# Mutating a minibinder against an OmpA-like domain-containing protein

The target was an OmpA-like domain-containing protein from Betaproteobacteria.

Target sequence: MLAAAPFRPHSTTWRAALRRTALAGCMAALPLAALAADPPVDLGEKVPEAQAINEGLFPEDACKELEQAGYKCMGFKPAVRFSLPTATFKLGSAELPDLLRAQLDRFAEVLRGKRGSGRVVRIEGHADATGSEDVNLPLSQKRAEAVKEYLVKNGADPGMLQAVGMGSKALKVTKDPAAAENRRVEIGRQQAP

Starting binder: SEEEEKERKEMIKFLRDLQKLVRKKLKEMSESGSSDEKEIEELLEMDIFIQRQLERYLFPNSQ

Predicted structure:
Amino acid sequence: MLAAAPFRPHSTTWRAALRRTALAGCMAALPLAALAADPPVDLGEKVPEAQAINEGLFPEDACKELEQAGYKCMGFKPAVRFSLPTATFKLGSAELPDLLRAQLDRFAEVLRGKRGSGRVVRIEGHADATGSEDVNLPLSQKRAEAVKEYLVKNGADPGMLQAVGMGSKALKVTKDPAAAENRRVEIGRQQAP
Amino acid sequence: SEEEEKERKEMIKFLRDLQKLVRKKLKEMSESGSSDEKEIEELLEMDIFIQRQLERYLFPNSQ
Repeated sequence: MLAAAPFRPHSTTWRAALRRTALAGCMAALPLAALAADPPVDLGEKVPEAQAINEGLFPEDACKELEQAGYKCMGFKPAVRFSLPTATFKLGSAELPDLLRAQLDRFAEVLRGKRGSGRVVRIEGHADATGSEDVNLPLSQKRAEAVKEYLVKNGADPGMLQAVGMGSKALKVTKDPAAAENRRVEIGRQQAP
Repeated sequence: SEEEEKERKEMIKFLRDLQKLVRKKLKEMSESGSSDEKEIEELLEMDIFIQRQLERYLFPNSQ
């Protein structure tokens, strides 16, 4: 005879106002891609704030403050993958360009705060489909390793970083295999099986 | 555009400041042993909503 009443959030005018504001801004029909994995966030030439990287790579950490206060945290989303363009690498080189180093300084700032957490961040090097995989795979690996080495030099825990060269196996722009957008480093959380 | 990016950054700052205020209140209620479950539930729902809006502005490619 136990009727478990469902938890009912208390209705307030501010909740109605916030929902109406959000709905008013979203009038277009949404595409039917809701089941697809979210695409990587392309940083382009932007150097993001460390806080944005932290919120993207470690969204579960936003819950720590609430959980330490004794509350359940119900609202975080899966970690984001970041795409960092590498078009400014010199031909055949793994030497990090200035823009990429500036972006990586912000990643290093975040990763310094996560030392010893047991979480793994995967660094993927990607090439476009110009040239052979015999060249693209080793070069993309060297570039991923250079990124890892830079992050470790700047205080990241080497046990938290996995550098993998992908060659041209996973193109971002499949319709144009030679597109510069395919030349990138992706940084994201290693997903558990 | 530069104007759209400025508005986006301002919205992100506003949302972060609002969430900080909500979380400060939740922390104060926890430390004082508050039993106002109604206010706690409202604040937690507000925190979830703010977090979702932050993620939309921070990571727009997820649209």

All structures and binding outcomes here were computational predictions, and none was measured experimentally.

## 1. L44K, F59H

L44K with F59H was expected to give a far weaker binder. In the parent sequence, L44 on helix 2 rested against target Y71, and F59 in the C-terminal loop sat among target V41, E55, G56, V80 and F82. The mutant could not be placed reliably. Both mutations put polar groups against largely hydrophobic surfaces, so either may have been responsible.

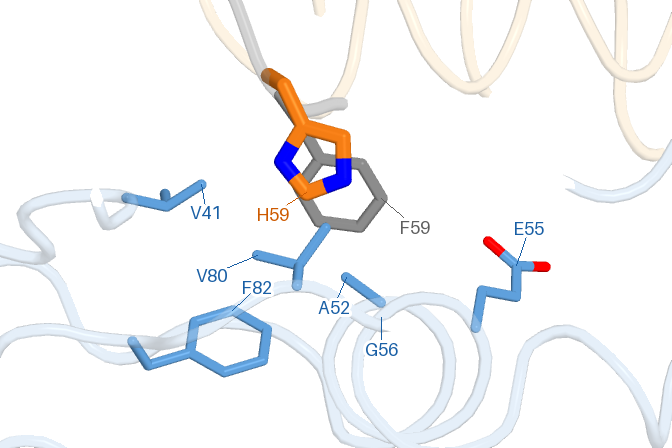
F59H overlaid on the parent pose near target V41, V80 and F82, with the old side chain gray, the new one orange and target residues blue. The close-ups each come from a single predicted structure, whose polar contacts are dashed; the discussion ignores those that don't recur across predictions.

## 2. R16Y, Q51T

Predicted affinity decreased with R16Y and Q51T. Binder R16, on helix 1, had touched target Q51 and formed a salt bridge with target E55, while binder Q51 only grazed target A62. No dependable pose emerged, but tyrosine's inability to keep that salt bridge was a plausible cause.

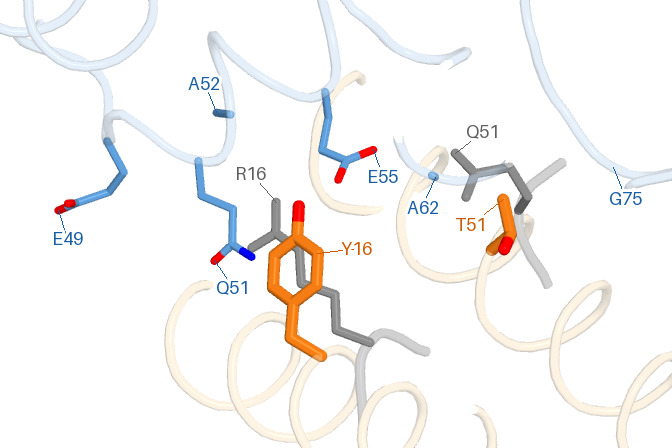
R16Y and Q51T with target Q51, E55 and A62.

## 3. R23V, S30A, S62L

The R23V, S30A and S62L mutant was a much poorer predicted binder, with an uncertain pose. R23 had formed a salt bridge with target E65, touched L66 and hydrogen-bonded to the A62 backbone. Binder S30 had contacted target A69 and Y71, and S62 target D38. Short, uncharged valine could not replace arginine's polar interactions, making R23V a likely but unproven culprit.

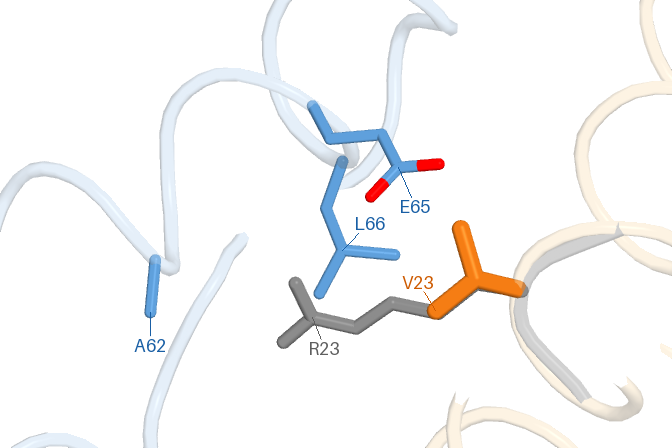
R23V overlaid on the parent pose beside target A62, E65 and L66.

## 4. L26V, E41D, E45H

Together, L26V, E41D and E45H were computed to be strongly unfavorable. L26 had lain against target Y71 and hydrogen-bonded to it through the backbone. Binder E41 and, faintly, E45 had touched target F7. Valine's shorter reach and lower helix propensity may have disturbed the Y71 contact, though there was no trustworthy pose to check.

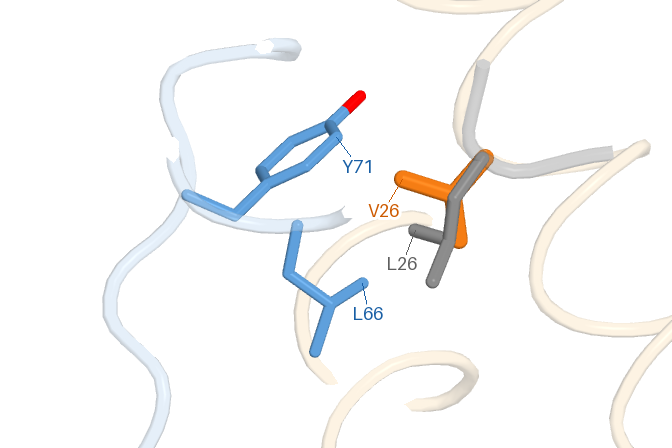
L26V overlaid on the parent pose beside target L66 and Y71.

## 5. E41D, M46A

E41D and M46A left predicted affinity essentially unchanged and were not kept. Shortening E41 removed its contact with target F7, and position 46 made no persistent contact either way. Neither side chain seemed important here.

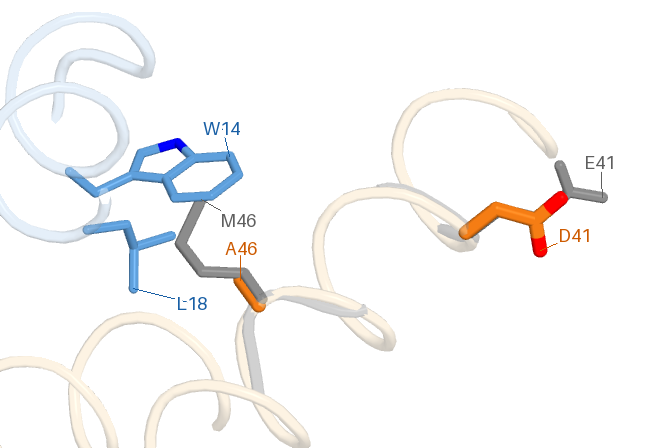
E41D and M46A near target W14 and L18, with the parent overlaid on the mutant pose.

## 6. S30Q, E45F, D47S

S30Q, E45F and D47S were expected to make a weaker binder. S30 had fitted against target A69 and Y71, hydrogen-bonding with both, whereas E45 and D47 only brushed the target. The mutant's placement was unresolved, but glutamine may have been too long for position 30.

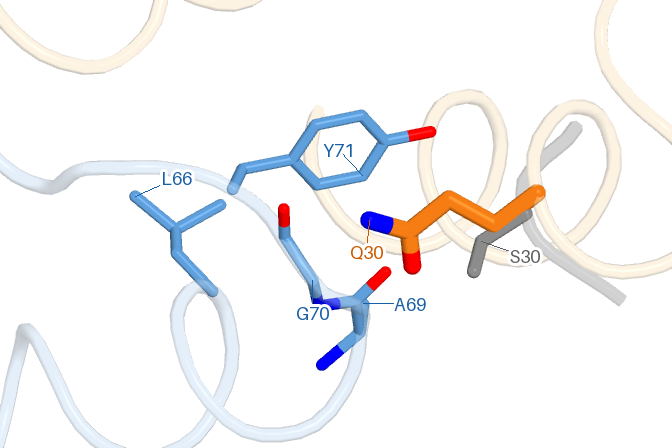
S30Q overlaid on the parent pose near target A69, G70 and Y71.

## 7. K38Q, F59L

With K38Q and F59L, predicted affinity decreased sharply, and no reliable pose remained. K38 had made no lasting target contact, so suspicion fell on F59L. Leucine kept the hydrophobic character but perhaps could not match the ring's broad surface against target V41, V80 and F82.

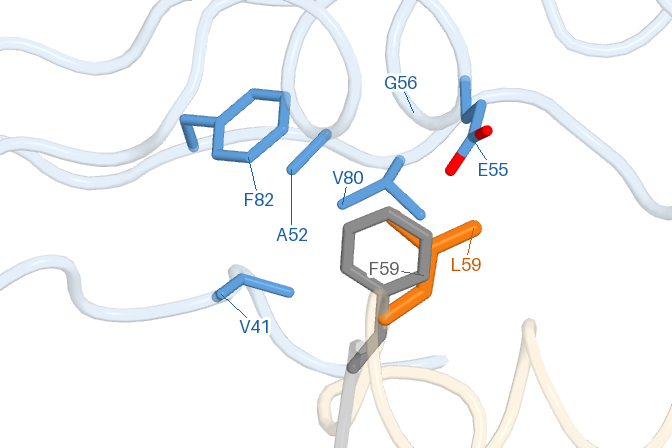
F59L overlaid on the parent pose among target V41, V80 and F82.

## 8. R8Y, S30V, F49Y

Combining R8Y, S30V and F49Y produced a far poorer predicted binder with no settled placement. Of the three original residues, only S30 had consistently touched the target. Branched valine may have crowded target A69 and Y71.

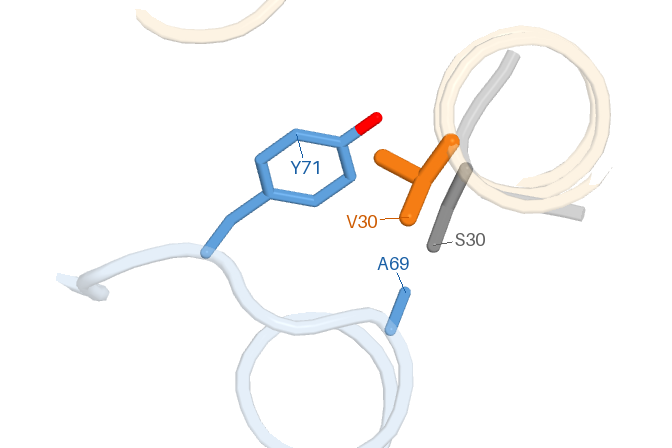
S30V overlaid on the parent pose against target A69 and Y71.

## 9. Q19R, S30A, R52N

Predicted affinity increased with Q19R, S30A and R52N, and this mutant became the parent sequence. A30 lost serine's hydrogen bond to the target A69 backbone but still packed against A69 and Y71, keeping its backbone hydrogen bond to Y71. Binder positions 19 and 52, previously without stable contacts, now grazed target A62 and K77, respectively. The pose shifted, and these small contact changes did not clearly explain the gain.

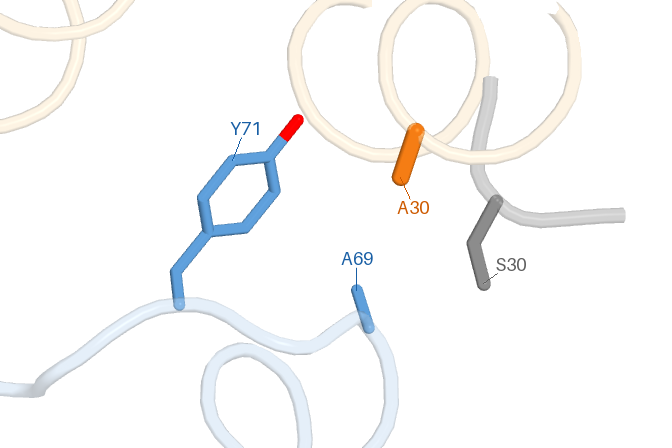
S30A beside target A69 and Y71.

## 10. E45Q, F59H

The E45Q and F59H pair was computed to be highly unfavorable, leaving the pose undetermined. E45 had no regular partner, while F59 had nestled among target V41, A52, G56, V80 and F82. As in mutant 1, histidine's smaller, more polar ring probably suited this patch poorly.

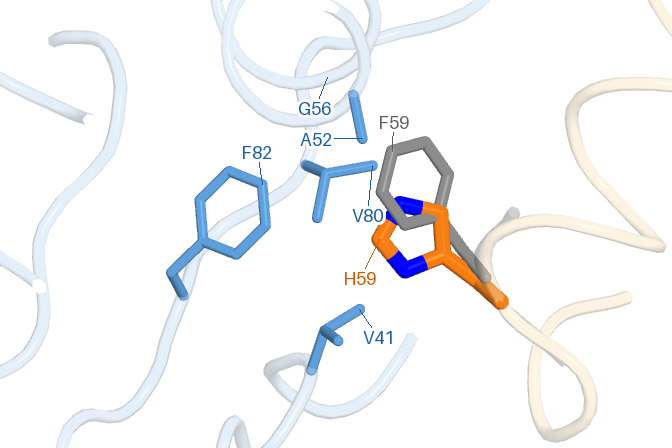
F59H overlaid on the parent pose among target V41, A52, G56, V80 and F82.

## 11. E55I, N61Q

The mutant carrying E55I and N61Q was expected to be a stronger binder and became the parent sequence. Binder position 55 traded a salt bridge with target K77 for packing against target E55. Where N61 had skimmed target P39, the longer Q61 hydrogen-bonded to the target D42 backbone.

The binder also moved, bringing its I48 and Q51 onto target F76 and its F49 onto target L18. Binder R16 lost a salt bridge to target E49, and contacts with target A69 and G56 were lost too. The added packing and hydrogen bond presumably outweighed these losses, but neither mutation was tested alone.

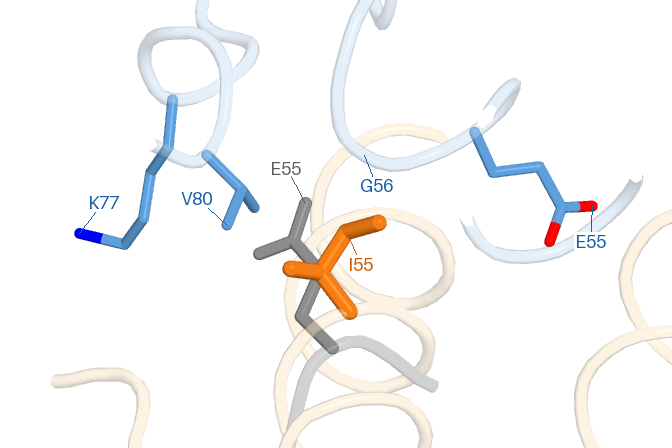
Binder E55I with target E55, G56, K77 and V80.

## 12. D17N, E42K, L58M

D17N, E42K and L58M made a poorer predicted binder. Position 17 stayed out of contact, and M58 retained leucine's packing against target A52 and E55. Reversing the charge at 42 removed a salt bridge to target R15, a possible cause. The pose also shifted, costing contacts with target L18, R19 and M74, although binder F59 gained target L43.

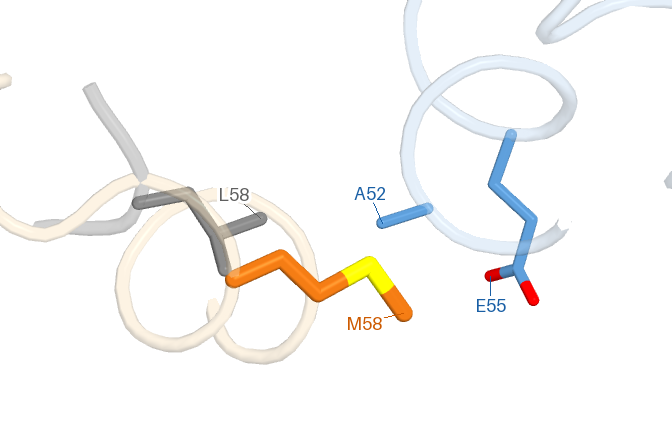
L58M next to target A52 and E55.

## 13. A30N, I40W

Predicted affinity decreased greatly with A30N and I40W. Both A30 on helix 1 and I40 on helix 2 had pressed against target Y71. Larger side chains may have left too little room for its ring, though no credible pose was available to show this.

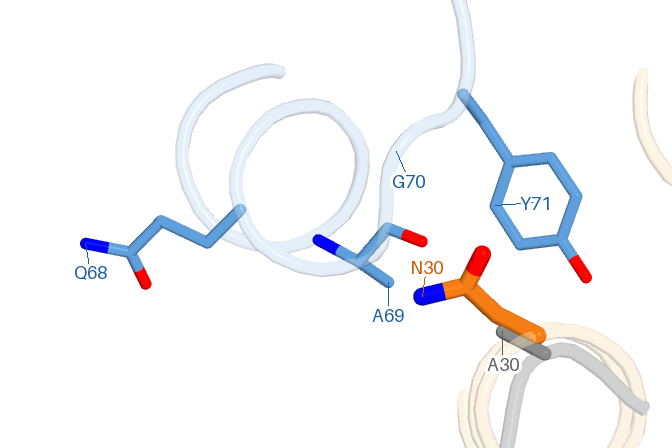
A30N overlaid on the parent pose near target Q68, A69, G70 and Y71.

## 14. F59M, S62W

F59M plus S62W was expected to yield a much weaker binder. M59 kept target A52 and F82 but lost V41. Binder position 62, previously just brushing target D38, now reached V41 instead. The shifted binder also lost its R16 salt bridge and I55 packing with target E55, and its N52 hydrogen bond to target K77. Tryptophan apparently could not make up for the missing ring at 59.

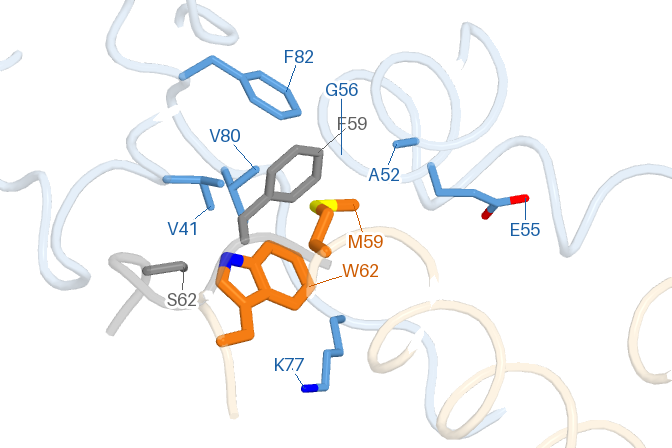
F59M and S62W with target V41, A52, E55, K77 and F82.

## 15. F49V, N52D

F49V and N52D were computed to be unfavorable. The smaller V49 lost contact with target L18 and A22, and D52 exchanged a hydrogen bond to the target K77 backbone for a salt bridge with that residue. As the pose moved, binder M46 gained target L18, but binder L44, E45 and I48 lost target Y71, R19 and F76, respectively. The new charge pair seemingly did not repay these losses.

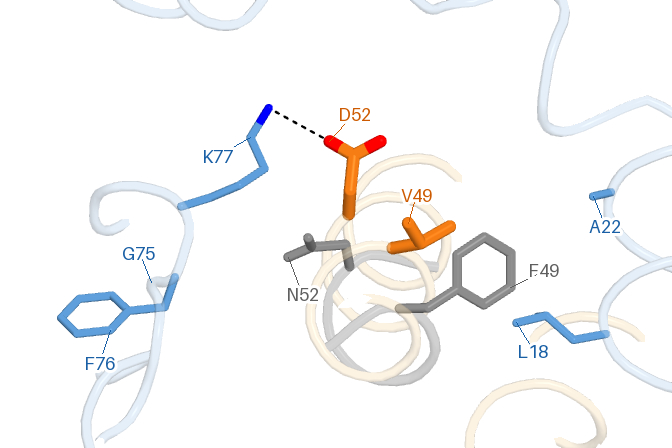
N52D and F49V with target L18, A22, F76 and K77.

## 16. F14Q, E42V, Q63E

Predicted affinity held about level with F14Q, E42V and Q63E, so the parent sequence stayed. Position 14 swapped a faint contact with target L2 for packing against P6, binder M11 gained target F7, and E63 grazed target K77. Salt bridges to target R15 and R19 disappeared, suggesting that they were dispensable or compensated for, and that their loss alone might not explain mutant 12.

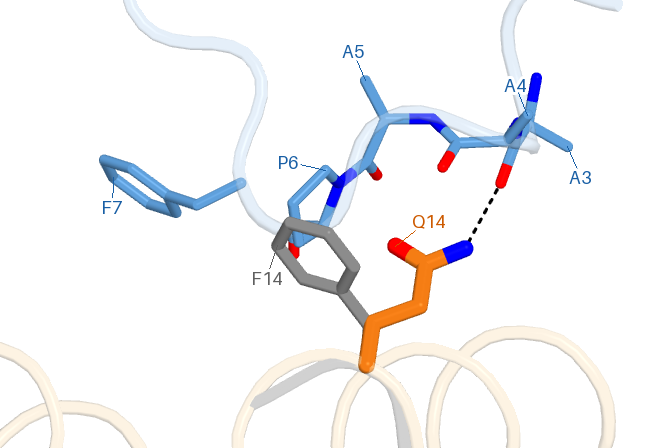
F14Q near target P6 and F7, with the parent overlaid on the mutant pose.

## 17. D47F, S62L

D47F and S62L gave a far better predicted binder, which became the parent sequence. D47 had scarcely reached target L66 and F76, whereas F47 packed against both, plus target A62 and C73. L62 turned serine's glancing contact into packing against target D38 and V41. In the adjusted pose, binder I48, N52 and F59 gained target C73, F76 and G56, respectively, while E45 lost its salt bridge to target R19.

Replacing a carboxylate with an aromatic ring beside a hydrophobic patch probably helped, although the two mutations were not separated. With S30A and S62L now both accepted, R23V also looked more suspect in mutant 3.

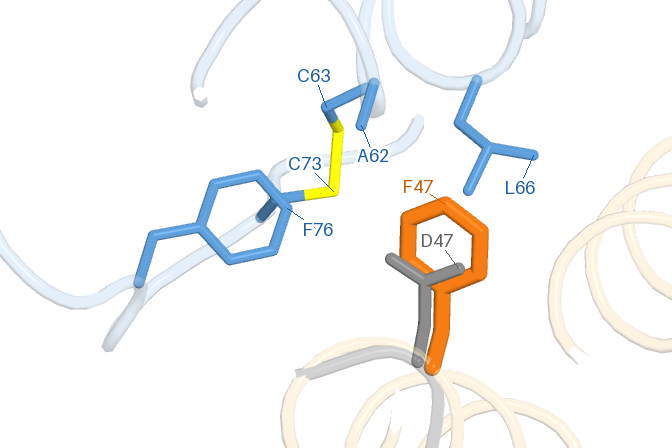
D47F among target A62, L66, C73 and F76, with the parent overlaid on the mutant pose.

## 18. I40F, Q51L, F59V

I40F, Q51L and F59V decreased predicted affinity steeply and left no convincing pose. Binder I40 had touched target Y71, and binder Q51 target F76. Valine was probably too small to cover F59's patch, though all three mutations could have contributed.

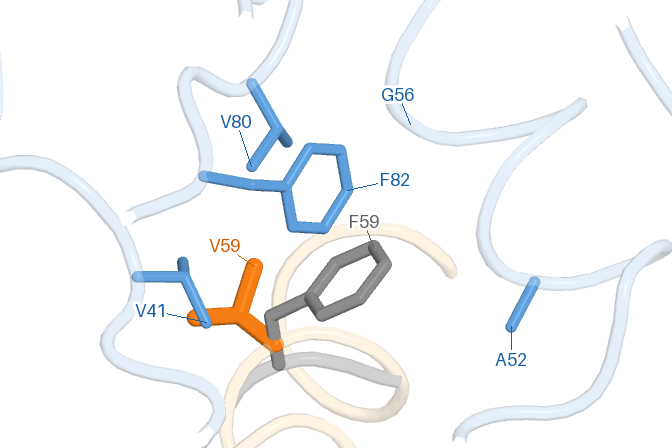
F59V overlaid on the parent pose among target V41, A52, G56, V80 and F82.

## The final design and what the predictions favored

Mutant 17 was the best design and a far better predicted binder than the start. It carried Q19R, S30A, D47F, R52N, E55I, N61Q and S62L.

Final binder: SEEEEKERKEMIKFLRDLRKLVRKKLKEMAESGSSDEKEIEELLEMFIFIQNQLIRYLFPQLQ

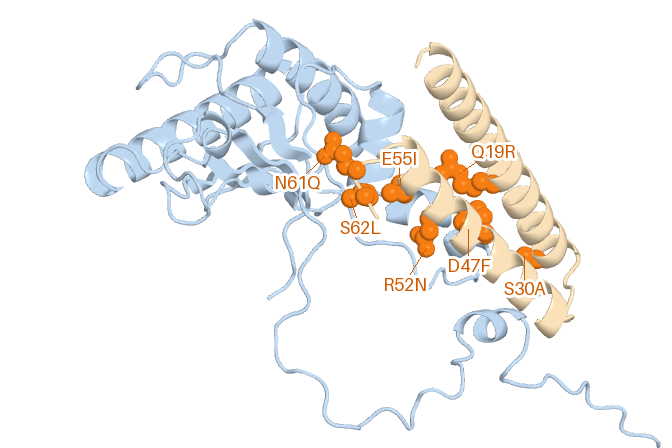
The final complex, with the target pale blue, the binder pale orange and side chains that differ from the start as orange spheres.

The predictions favored hydrophobic packing in three places. Binder F59 covered target V41, V80 and F82, with L58 and L62 nearby. Binder F47 and I48 covered the patch around target C73 and F76. Binder L26, I40 and L44 surrounded target Y71, together with a small residue, alanine or serine, at 30.

Around these patches, the favored design paired positive side chains with target glutamates: binder R16 and R19 with target E55, and binder R23 and K27 with target E65. The neutral amide residues N52 and Q61 hydrogen-bonded to the target backbone.

The predictions argued against replacing F59, putting anything larger than serine at 30, or removing R16 or R23. Because mutations always came in groups, these were inferences. The best supported concerned F59, since every mutant lacking it was expected to be a far weaker binder.